Shaping a nanobody against CutA

The starting design is a nanobody that rests its three binding loops against CutA, a bacterial divalent-cation tolerance protein. All structures and outcomes here are computed predictions, with nothing measured in the lab.

Target sequence: MSNNTDQLVEEGVLLVLVTCPMDQSEGIASSLLESKLAVCINIIPRVKSFYRWQGKVQQDNESLMLIKCSSDNYRALEESILDMHPYELPEIITVSVSGGLSDYLNWVLHPDKNKSE

Starting nanobody: AVQLQASGGGFVQPGGSLRLSCAASGFTVSDYSMGWFRQAPGKEREFVSAIFKLRDRTYYADSVKGRFTISRDNSKNTVYLQMNSLRAEDTATYYCARFSSEGKPGRNIPDNVAVWGQGTQVTVSS

The predicted pose of the binder on its target:
């Protein structure tokens, strides 16, 4: 495995951002971890969302999930979130991780390689 | 006239199954997100299940997940709710609903109902 940024670009780590109702974020996070589609998930509660609907600005309180997964897992991850998500059009967007602590990124890419958490 | 007619309710013993039907008229069911709600005596109406217009994605309340399956048959313009492993707590009047799709993401399903159907009674008795 290469230890430079070119390797991360080809099969890198994604940061997936998902908003959801606050009372459902822990259930979604647990399911994604148990199915091994994601490796680490942070939940930020009480995120205030503003959006435009039918000519009006609306607002909600939600949770923001910061999900770390391999790019190879992303499509299966997206489908699993859609199966659990209460919104008709959930916010699911990704950011490529351009670098970071190499041992952490390697763990995200290969979480079962060393047979330890 | 837009109408939703729910049917298929009845009496069933615990552990039994029922299939509810919701026949739509005045619109095409595949153009909308559709759902089921229920109301037990003395309780508020609660969400049961949805089938979304986008990719026919399904979503369930935690209390029915794994036991109920929502589906639709576009050729019959009908939505179904297959209810298995029924419990006394499932006793309620069940309502079919059409969600609004006009310019709004489906963030708040209970507040986003545009059309309610007539209810059908489901009674699960031990």
């Amino acid at each position: 495995m290469s230890n430079n940024t070119d390797q991360l670009v080809e099969e890198g780590v994604l940061l997936v951002l998902v908003t959801c109702p606050m009372d459902q974020s822990e259930g979604i996070a647990s399911s994604l971890l148990e199915s091994k589609l994601a490796v680490c998930i942070n939940i930020i509660p009480r995120v205030k969302s503003f959006y435009r609907w039918q000519g009006k600005v609306q607002q909600d309180n939600e949770s923001l999930m910061l999900i770390k997964c391999s790019s190879d897992n992303y499509r299966a991850l997206e489908e699993s979130i859609l199966d659990m998500h209460p919104y008709e059009l959930p916010e699911i967007i990704t950011v490529s991780v351009s670098g970071g602590l190499s041992d952490y990124l390697n763990w995200v890419l290969h979480p079962d390689k060393n047979k330890s958490e | 006239a837009v109408q939703l007619q729910a049917s298929g309710g009845g009496f069933v013993q615990p552990g039994g199954s029922l299939r509810l039907s919701c026949a739509a008229s005045g619109f095409t069911v595949s153009d909308y997100s559709m759902g089921w709600f229920r109301q037990a005596p003395g309780k508020e109406r609660e969400f049961v299940s949805a089938i979304f217009k986008l990719r026919d994605r399904t979503y369930y309340a935690d209390s029915v997940k794994g036991r109920f399956t929502i589906s639709r048959d576009n050729s019959k313009n009908t939505v179904y709710l297959q209810m298995n492993s029924l419990r006394a707590e499932d006793t309620a009047t069940y309502y079919c609903a059409r969600f609004s799709s006009e310019g709004k993401p489906g963030r708040n399903i209970p507040d986003n109902v545009a059309v309610w159907g007539q209810g059908t009674q489901v009674t699960v008795s031990s």

Numbering is sequential along each chain, not by an antibody scheme. The nanobody gathers around the target stretch from Leu82 to Leu89, where a helix gives way to a loop. Its CDR1 contributes Ser33, and CDR2 brings Phe52, Leu54, Arg57 and Tyr59. CDR3 also reaches the target's strand residues Tyr51 and Trp53. Every swap below is in the nanobody and is made on the best design so far.

What does Tyr59→Thr do? Result: the design ranks lower than the start. Tyr59 lies against target Met84, His85 and Pro86, and threonine is probably too short to cover that surface. The variant has no reliable pose, so its contacts are unknown.

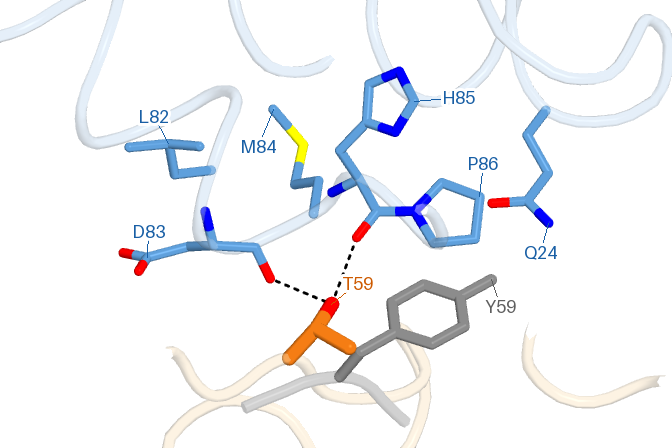
Tyr59→Thr near target Met84, His85 and Pro86, with the old side chain gray, the new one orange and target residues blue. In every panel, a dashed line is a polar contact in that particular model; the discussion ignores those that don't recur across predictions.

What about Ser33→Tyr, Arg57→Pro and Arg107→Trp together? Result: they rank far lower, with no dependable placement. In the start, Ser33 hydrogen-bonds to target Glu88, and Arg57 to the backbone of target Leu82, His85, Tyr87 and Glu88. Arg107, in CDR3, forms salt bridges with target Asp60 and Glu62. Any of these could be the costly loss.

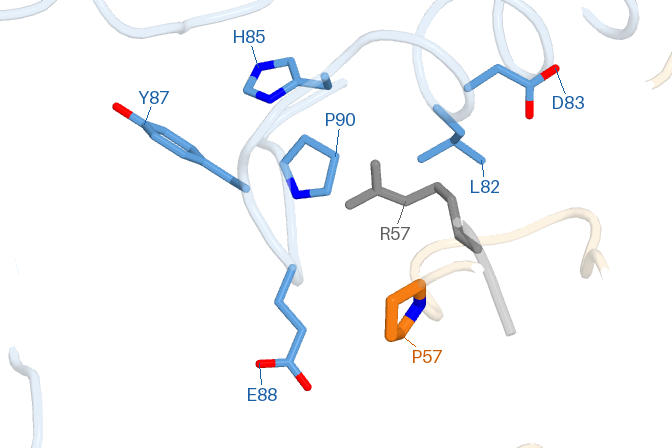
Arg57→Pro beside target Leu82, His85, Tyr87 and Glu88.

How do Phe52→Met, Arg57→Pro and Arg107→Leu fare? Result: this design ranks far lower, and its pose is uncertain. It gives up both arginines and the ring resting on target Tyr87 and Glu88. Proline cannot donate hydrogen bonds as Arg57 does, though its share of the drop is unknown.

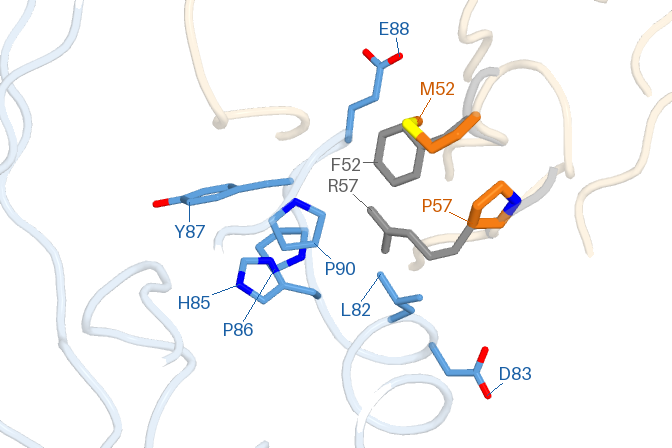
Arg57→Pro and Phe52→Met laid onto the earlier pose, near target Leu82, Tyr87 and Glu88.

What happens with Phe52→Leu and Arg107→Thr? Result: the pair ranks far lower. Both original side chains lean on target Tyr87, and Arg107 also meets target Tyr51. Smaller replacements may leave these rings less covered, but there is no trustworthy pose to check.

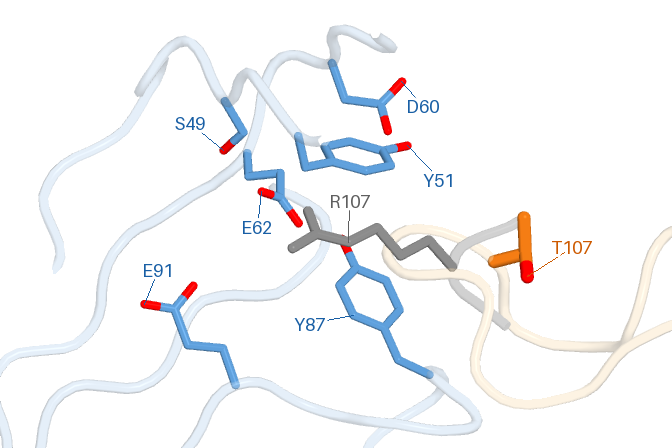
Arg107→Thr among target Tyr51, Asp60, Glu62 and Tyr87.

What comes of Arg57→Ile with Gly106→Asn? Result: a far lower rank and no settled pose. Isoleucine cannot reproduce the arginine's hydrogen bonds. Gly106, in CDR3, pairs backbone to backbone with target Glu88, and the effect of replacing it cannot be separated here.

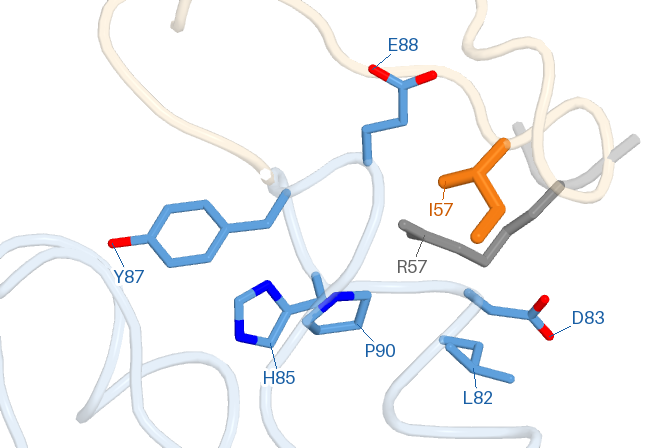
Arg57→Ile next to target Leu82, His85, Tyr87 and Glu88.

How does Phe52→Ser do alone? Result: it ranks far lower. No convincing pose emerges, but this single swap suggests that a small polar group cannot replace the ring against target Tyr87 and Glu88.

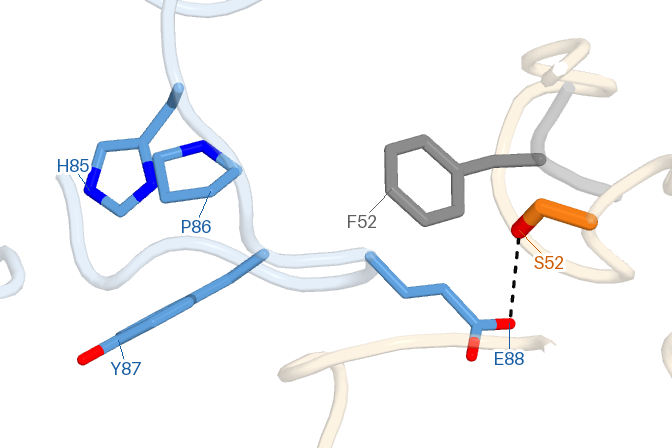
Phe52→Ser facing target His85 through Glu88.

What about Ser33→His, Glu102→Leu and Arg107→Val? Result: the trio ranks far lower and cannot be placed reliably. It removes the serine that bonds to target Glu88 and the salt bridges of Arg107. Glu102, in CDR3, bonds to target Gln54 through its backbone, which leucine could in principle still do. No one swap can be blamed.

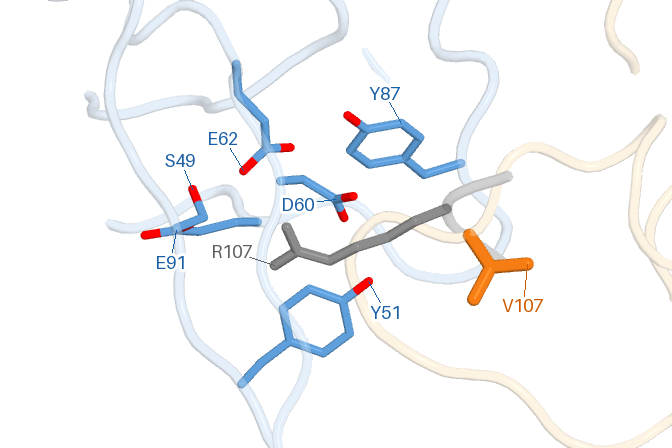
Arg107→Val near target Tyr51, Asp60, Glu62 and Tyr87.

Where does Phe52→Asn land? Result: far lower than the start, with its placement unresolved. Like serine, asparagine is polar and smaller than phenylalanine, which supports the idea that target Tyr87 and Glu88 favor a broad, nonpolar partner here.

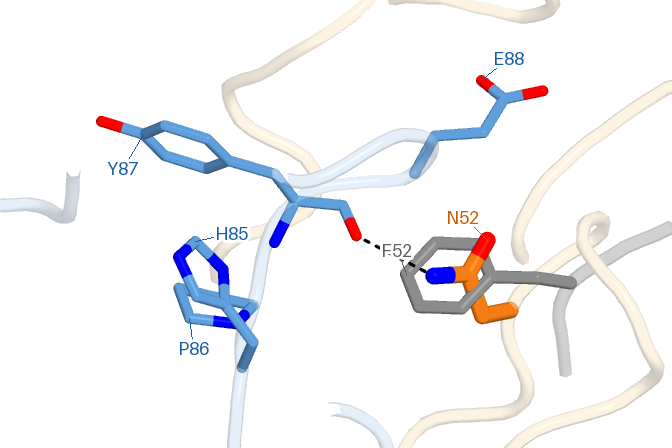
Phe52→Asn beside target Pro86, Tyr87 and Glu88.

What do Phe52→Leu, Tyr59→Trp and Ile109→Thr do together? Result: the design ranks far lower, without a clear pose. Ile109, in CDR3, only grazes target Pro86, while the two aromatic residues cover target Met84 through Glu88. Reshaping both may spoil that fit.

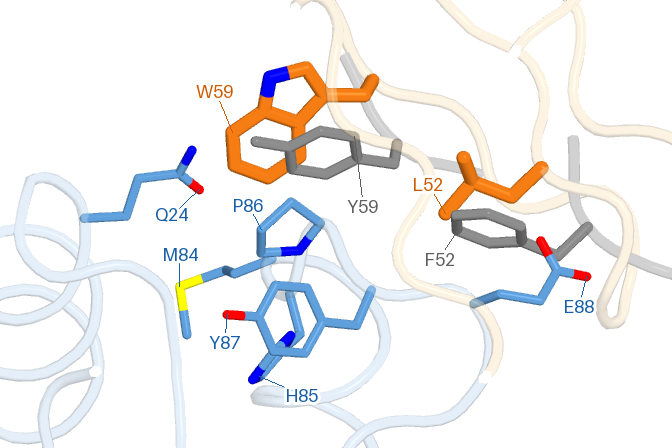
Tyr59→Trp and Phe52→Leu along target Met84 through Glu88.

How about Arg57→Trp with Tyr59→Asp? Result: these rank far lower, and the new contacts cannot be read. Tryptophan lacks arginine's fan of hydrogen-bond donors for the target backbone, and aspartate puts a charge where a ring met target Met84 and Pro86. Either could hurt.

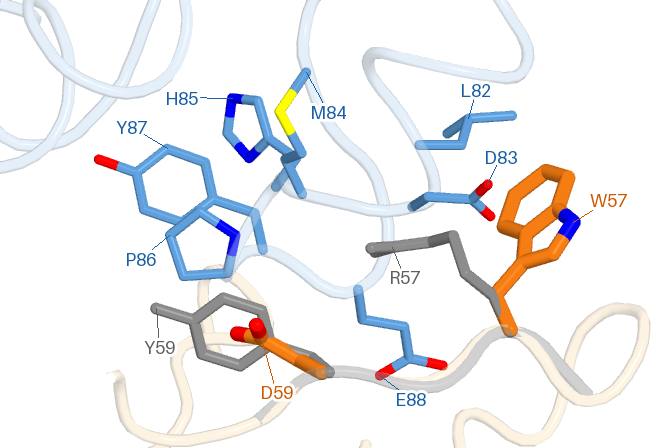
Arg57→Trp and Tyr59→Asp laid onto the earlier pose, with target Leu82 through Glu88.

And Arg57→Phe, Thr58→Arg and Tyr59→Asp? Result: this design also ranks far lower, with no credible pose. Thr58 has no lasting contact with the target, so losing its neighbors' hydrogen bonds and packing seems the likelier cause.

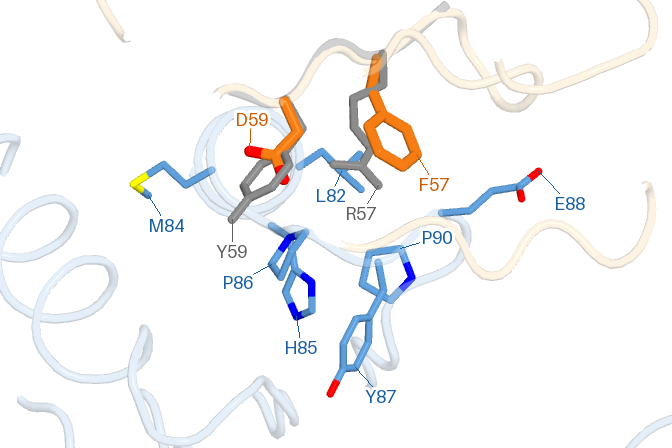
Arg57→Phe and Tyr59→Asp laid onto the earlier pose, near target Leu82, Met84, His85 and Pro86.

What happens with Leu54→Ile, Glu102→Asn and Arg107→Val? Result: the design ranks higher, and all three swaps carry forward. Ile54 keeps the contact with target Leu89 and adds Glu88. Position 102 trades its backbone bond to target Gln54 for packing against target Trp53. Val107 gives up the arginine's salt bridges and packing, and instead bonds backbone to backbone with target Pro86. CDR3 appears to settle differently, making those salt bridges dispensable in this setting, though no single swap can take the credit.

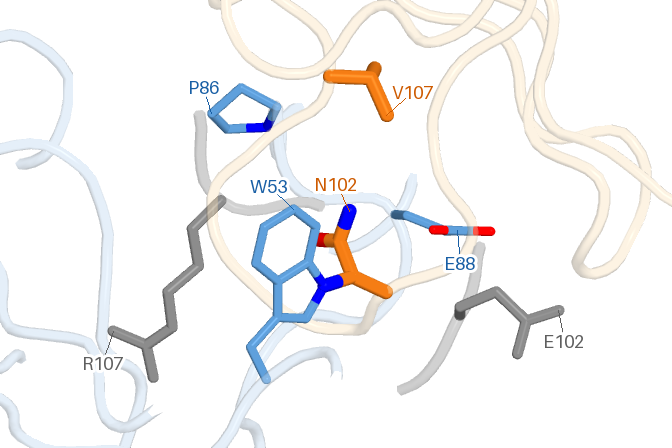
Arg107→Val and Glu102→Asn with target Trp53, Pro86 and Glu88, the old binder laid onto the new pose.

How do Ser33→Arg, Asn102→Leu and Pro105→Leu fare? Result: they rank lower than the best design so far. Arg33 touches target Glu88 but lacks serine's hydrogen bond, and Leu102 only brushes target Trp53. CDR3 position 105 makes faint contact before and after. Binder residues 53, 54 and 57 gain hydrogen bonds to target Glu88, apparently too little to compensate.

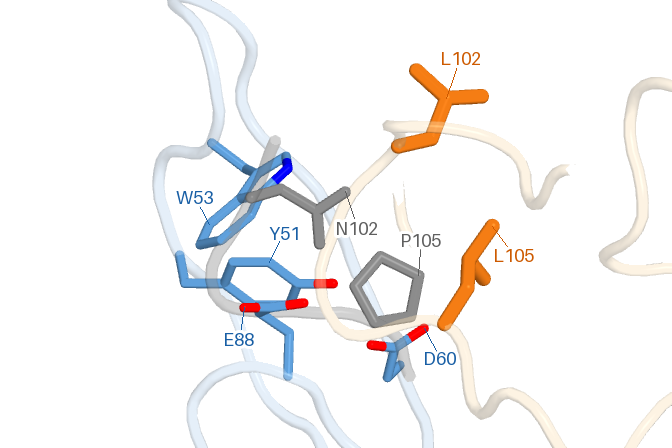
Pro105→Leu and Asn102→Leu near target Tyr51, Trp53, Asp60 and Glu88.

What about Lys53→Arg with Gly106→Asn? Result: the pair ranks higher and joins the best design so far. In CDR2, Arg53 preserves lysine's packing and salt bridge with target Glu88. Gly106 by now only skims target Pro86 and Tyr87, whereas Asn106 rests against target Pro21 and Pro86. Binder Val107 also gains packing on that Pro86, while binder Tyr59 loses a hydrogen bond to target Gln24. Fuller cover of the prolines may explain the rise, but neither swap is tested alone.

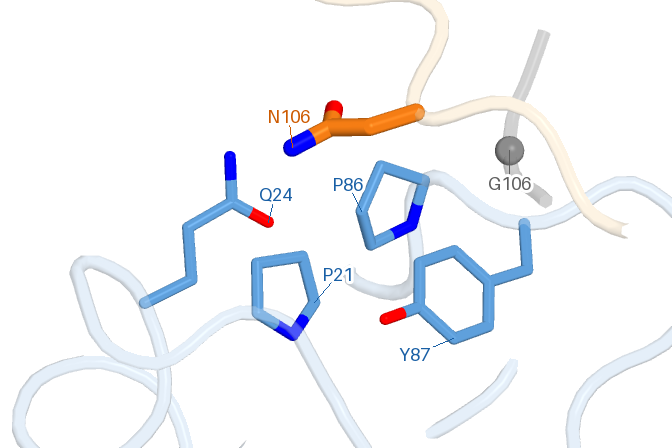
Gly106→Asn among target Pro21, Gln24, Pro86 and Tyr87.

What do Arg57→Lys, Ser101→Thr and Pro105→Gly bring? Result: a lower rank. Lys57 forms salt bridges with target Glu79 and Asp83 in place of arginine's bonds to the backbone of target Leu82, His85 and Tyr87. In CDR3, Thr101 keeps serine's bonds to target Trp53 and Gln54, and Gly105 stays peripheral, while other contacts come and go. Positive charge alone may not be enough at 57, although the accompanying swaps cloud that reading.

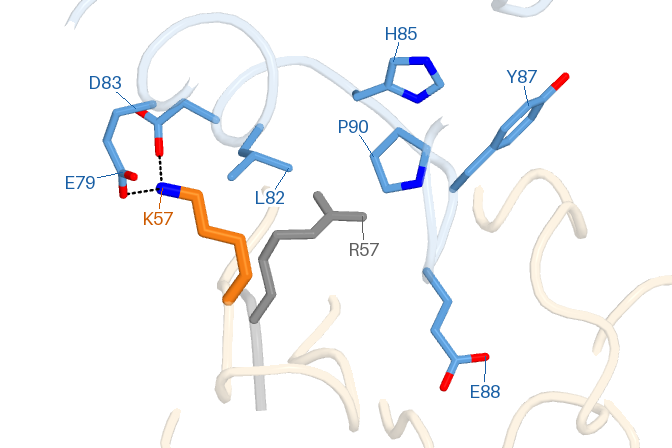
Arg57→Lys with target Glu79, Leu82, Asp83, His85 and Tyr87.

What does Arg53→Gly do? Result: it ranks lower. The salt bridge and packing with target Glu88 dwindle to a slight touch, and binder Ile54 loses target Leu89. Binder Arg57 gains a bond to the backbone of target Glu88, but that acidic residue seems to favor a long, positive partner at 53.

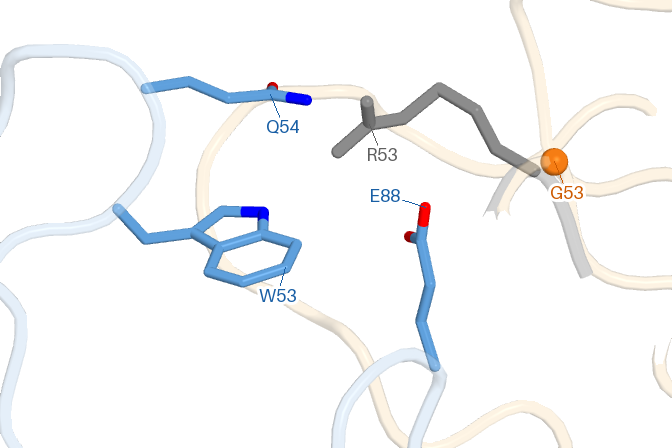
Binder Arg53→Gly near target Trp53, Gln54 and Glu88.

How does Pro105→Ser fare? Result: it ranks far higher and is kept. Its own contacts do not explain this, since both residues scarcely meet the target. Nearby, binder Asn102 gains a hydrogen bond to target Tyr51 and packing on Trp53, and binder Gly103 gains a backbone pairing with target Glu88. Binder Lys104 loses bonds to target Tyr51 and Glu62, and binder Arg57 loses target Pro90. Removing proline's constraint may let CDR3 fit better. Leucine and glycine also remove it, yet appear in lower-ranking designs with other swaps, so serine itself or the context may matter.

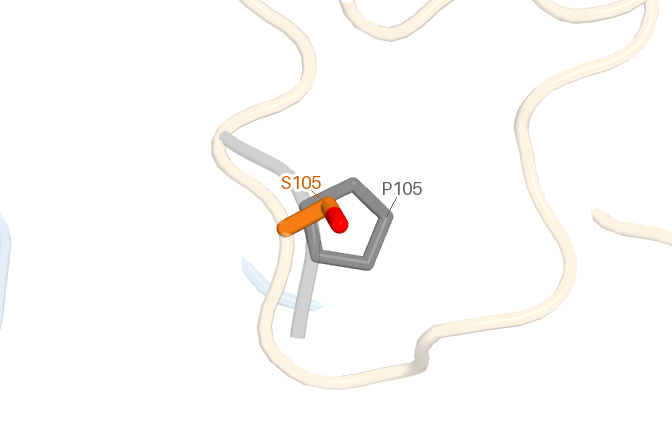
Pro105→Ser, with no target residue close enough to draw.

What about Phe52→Asn, Asn102→Phe and Lys104→Met? Result: the design ranks far lower and has no reliable pose. It removes the ring covering target Pro86 through Glu88 and the asparagine bonded to target Tyr51. It also replaces a CDR3 lysine that lies against that tyrosine and bonds to the backbone of target Leu89. Phe52→Asn alone causes a large drop in the starting design, so it could suffice here.

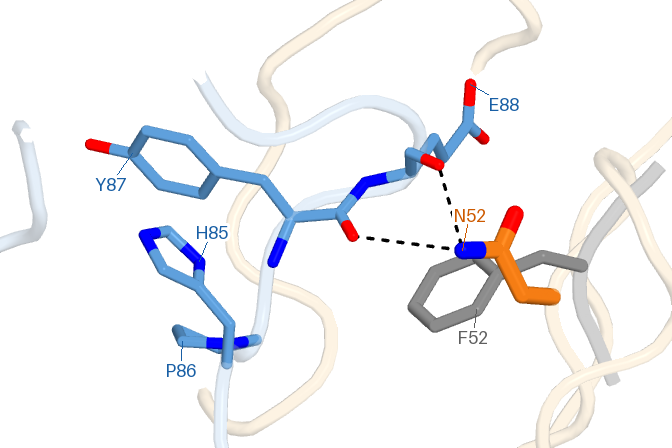
Phe52→Asn alongside target His85, Pro86, Tyr87 and Glu88.

The best design overall carries Lys53→Arg, Leu54→Ile, Glu102→Asn, Pro105→Ser, Gly106→Asn and Arg107→Val. It ranks far higher than the start, and its interface is predicted with confidence.

Final nanobody: AVQLQASGGGFVQPGGSLRLSCAASGFTVSDYSMGWFRQAPGKEREFVSAIFRIRDRTYYADSVKGRFTISRDNSKNTVYLQMNSLRAEDTATYYCARFSSNGKSNVNIPDNVAVWGQGTQVTVSS

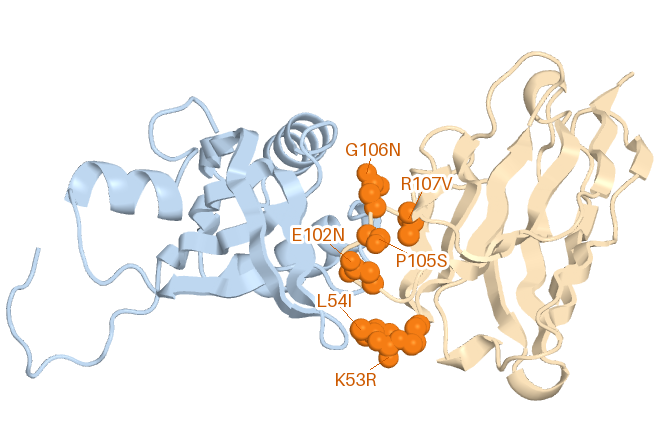
The whole final complex, with the target pale blue, the binder pale orange and side chains that differ from the start as orange spheres.

The predictions favor a binder built around CutA's loop from His85 to Leu89. They prefer aromatic rings at binder positions 52 and 59, with phenylalanine covering target Pro86 through Glu88 and tyrosine covering Met84 through Pro86. Target Glu88 is well served by a small hydrogen-bonding serine at binder position 33, a positive side chain at 53 and a nonpolar isoleucine at 54. Arginine at 57 appears suited to the target's exposed backbone, though it is only ever replaced alongside other swaps.

In CDR3, the favored combination is Asn102 against target Tyr51 and Trp53, Gly103 pairing with the target backbone, serine at 105, and Asn106 and Val107 around target Pro86. The predictions argue most directly against small polar residues at 52, threonine at 59, glycine at 53 and keeping proline at 105. More tentatively, they argue against bulk at 33 or giving up Arg57.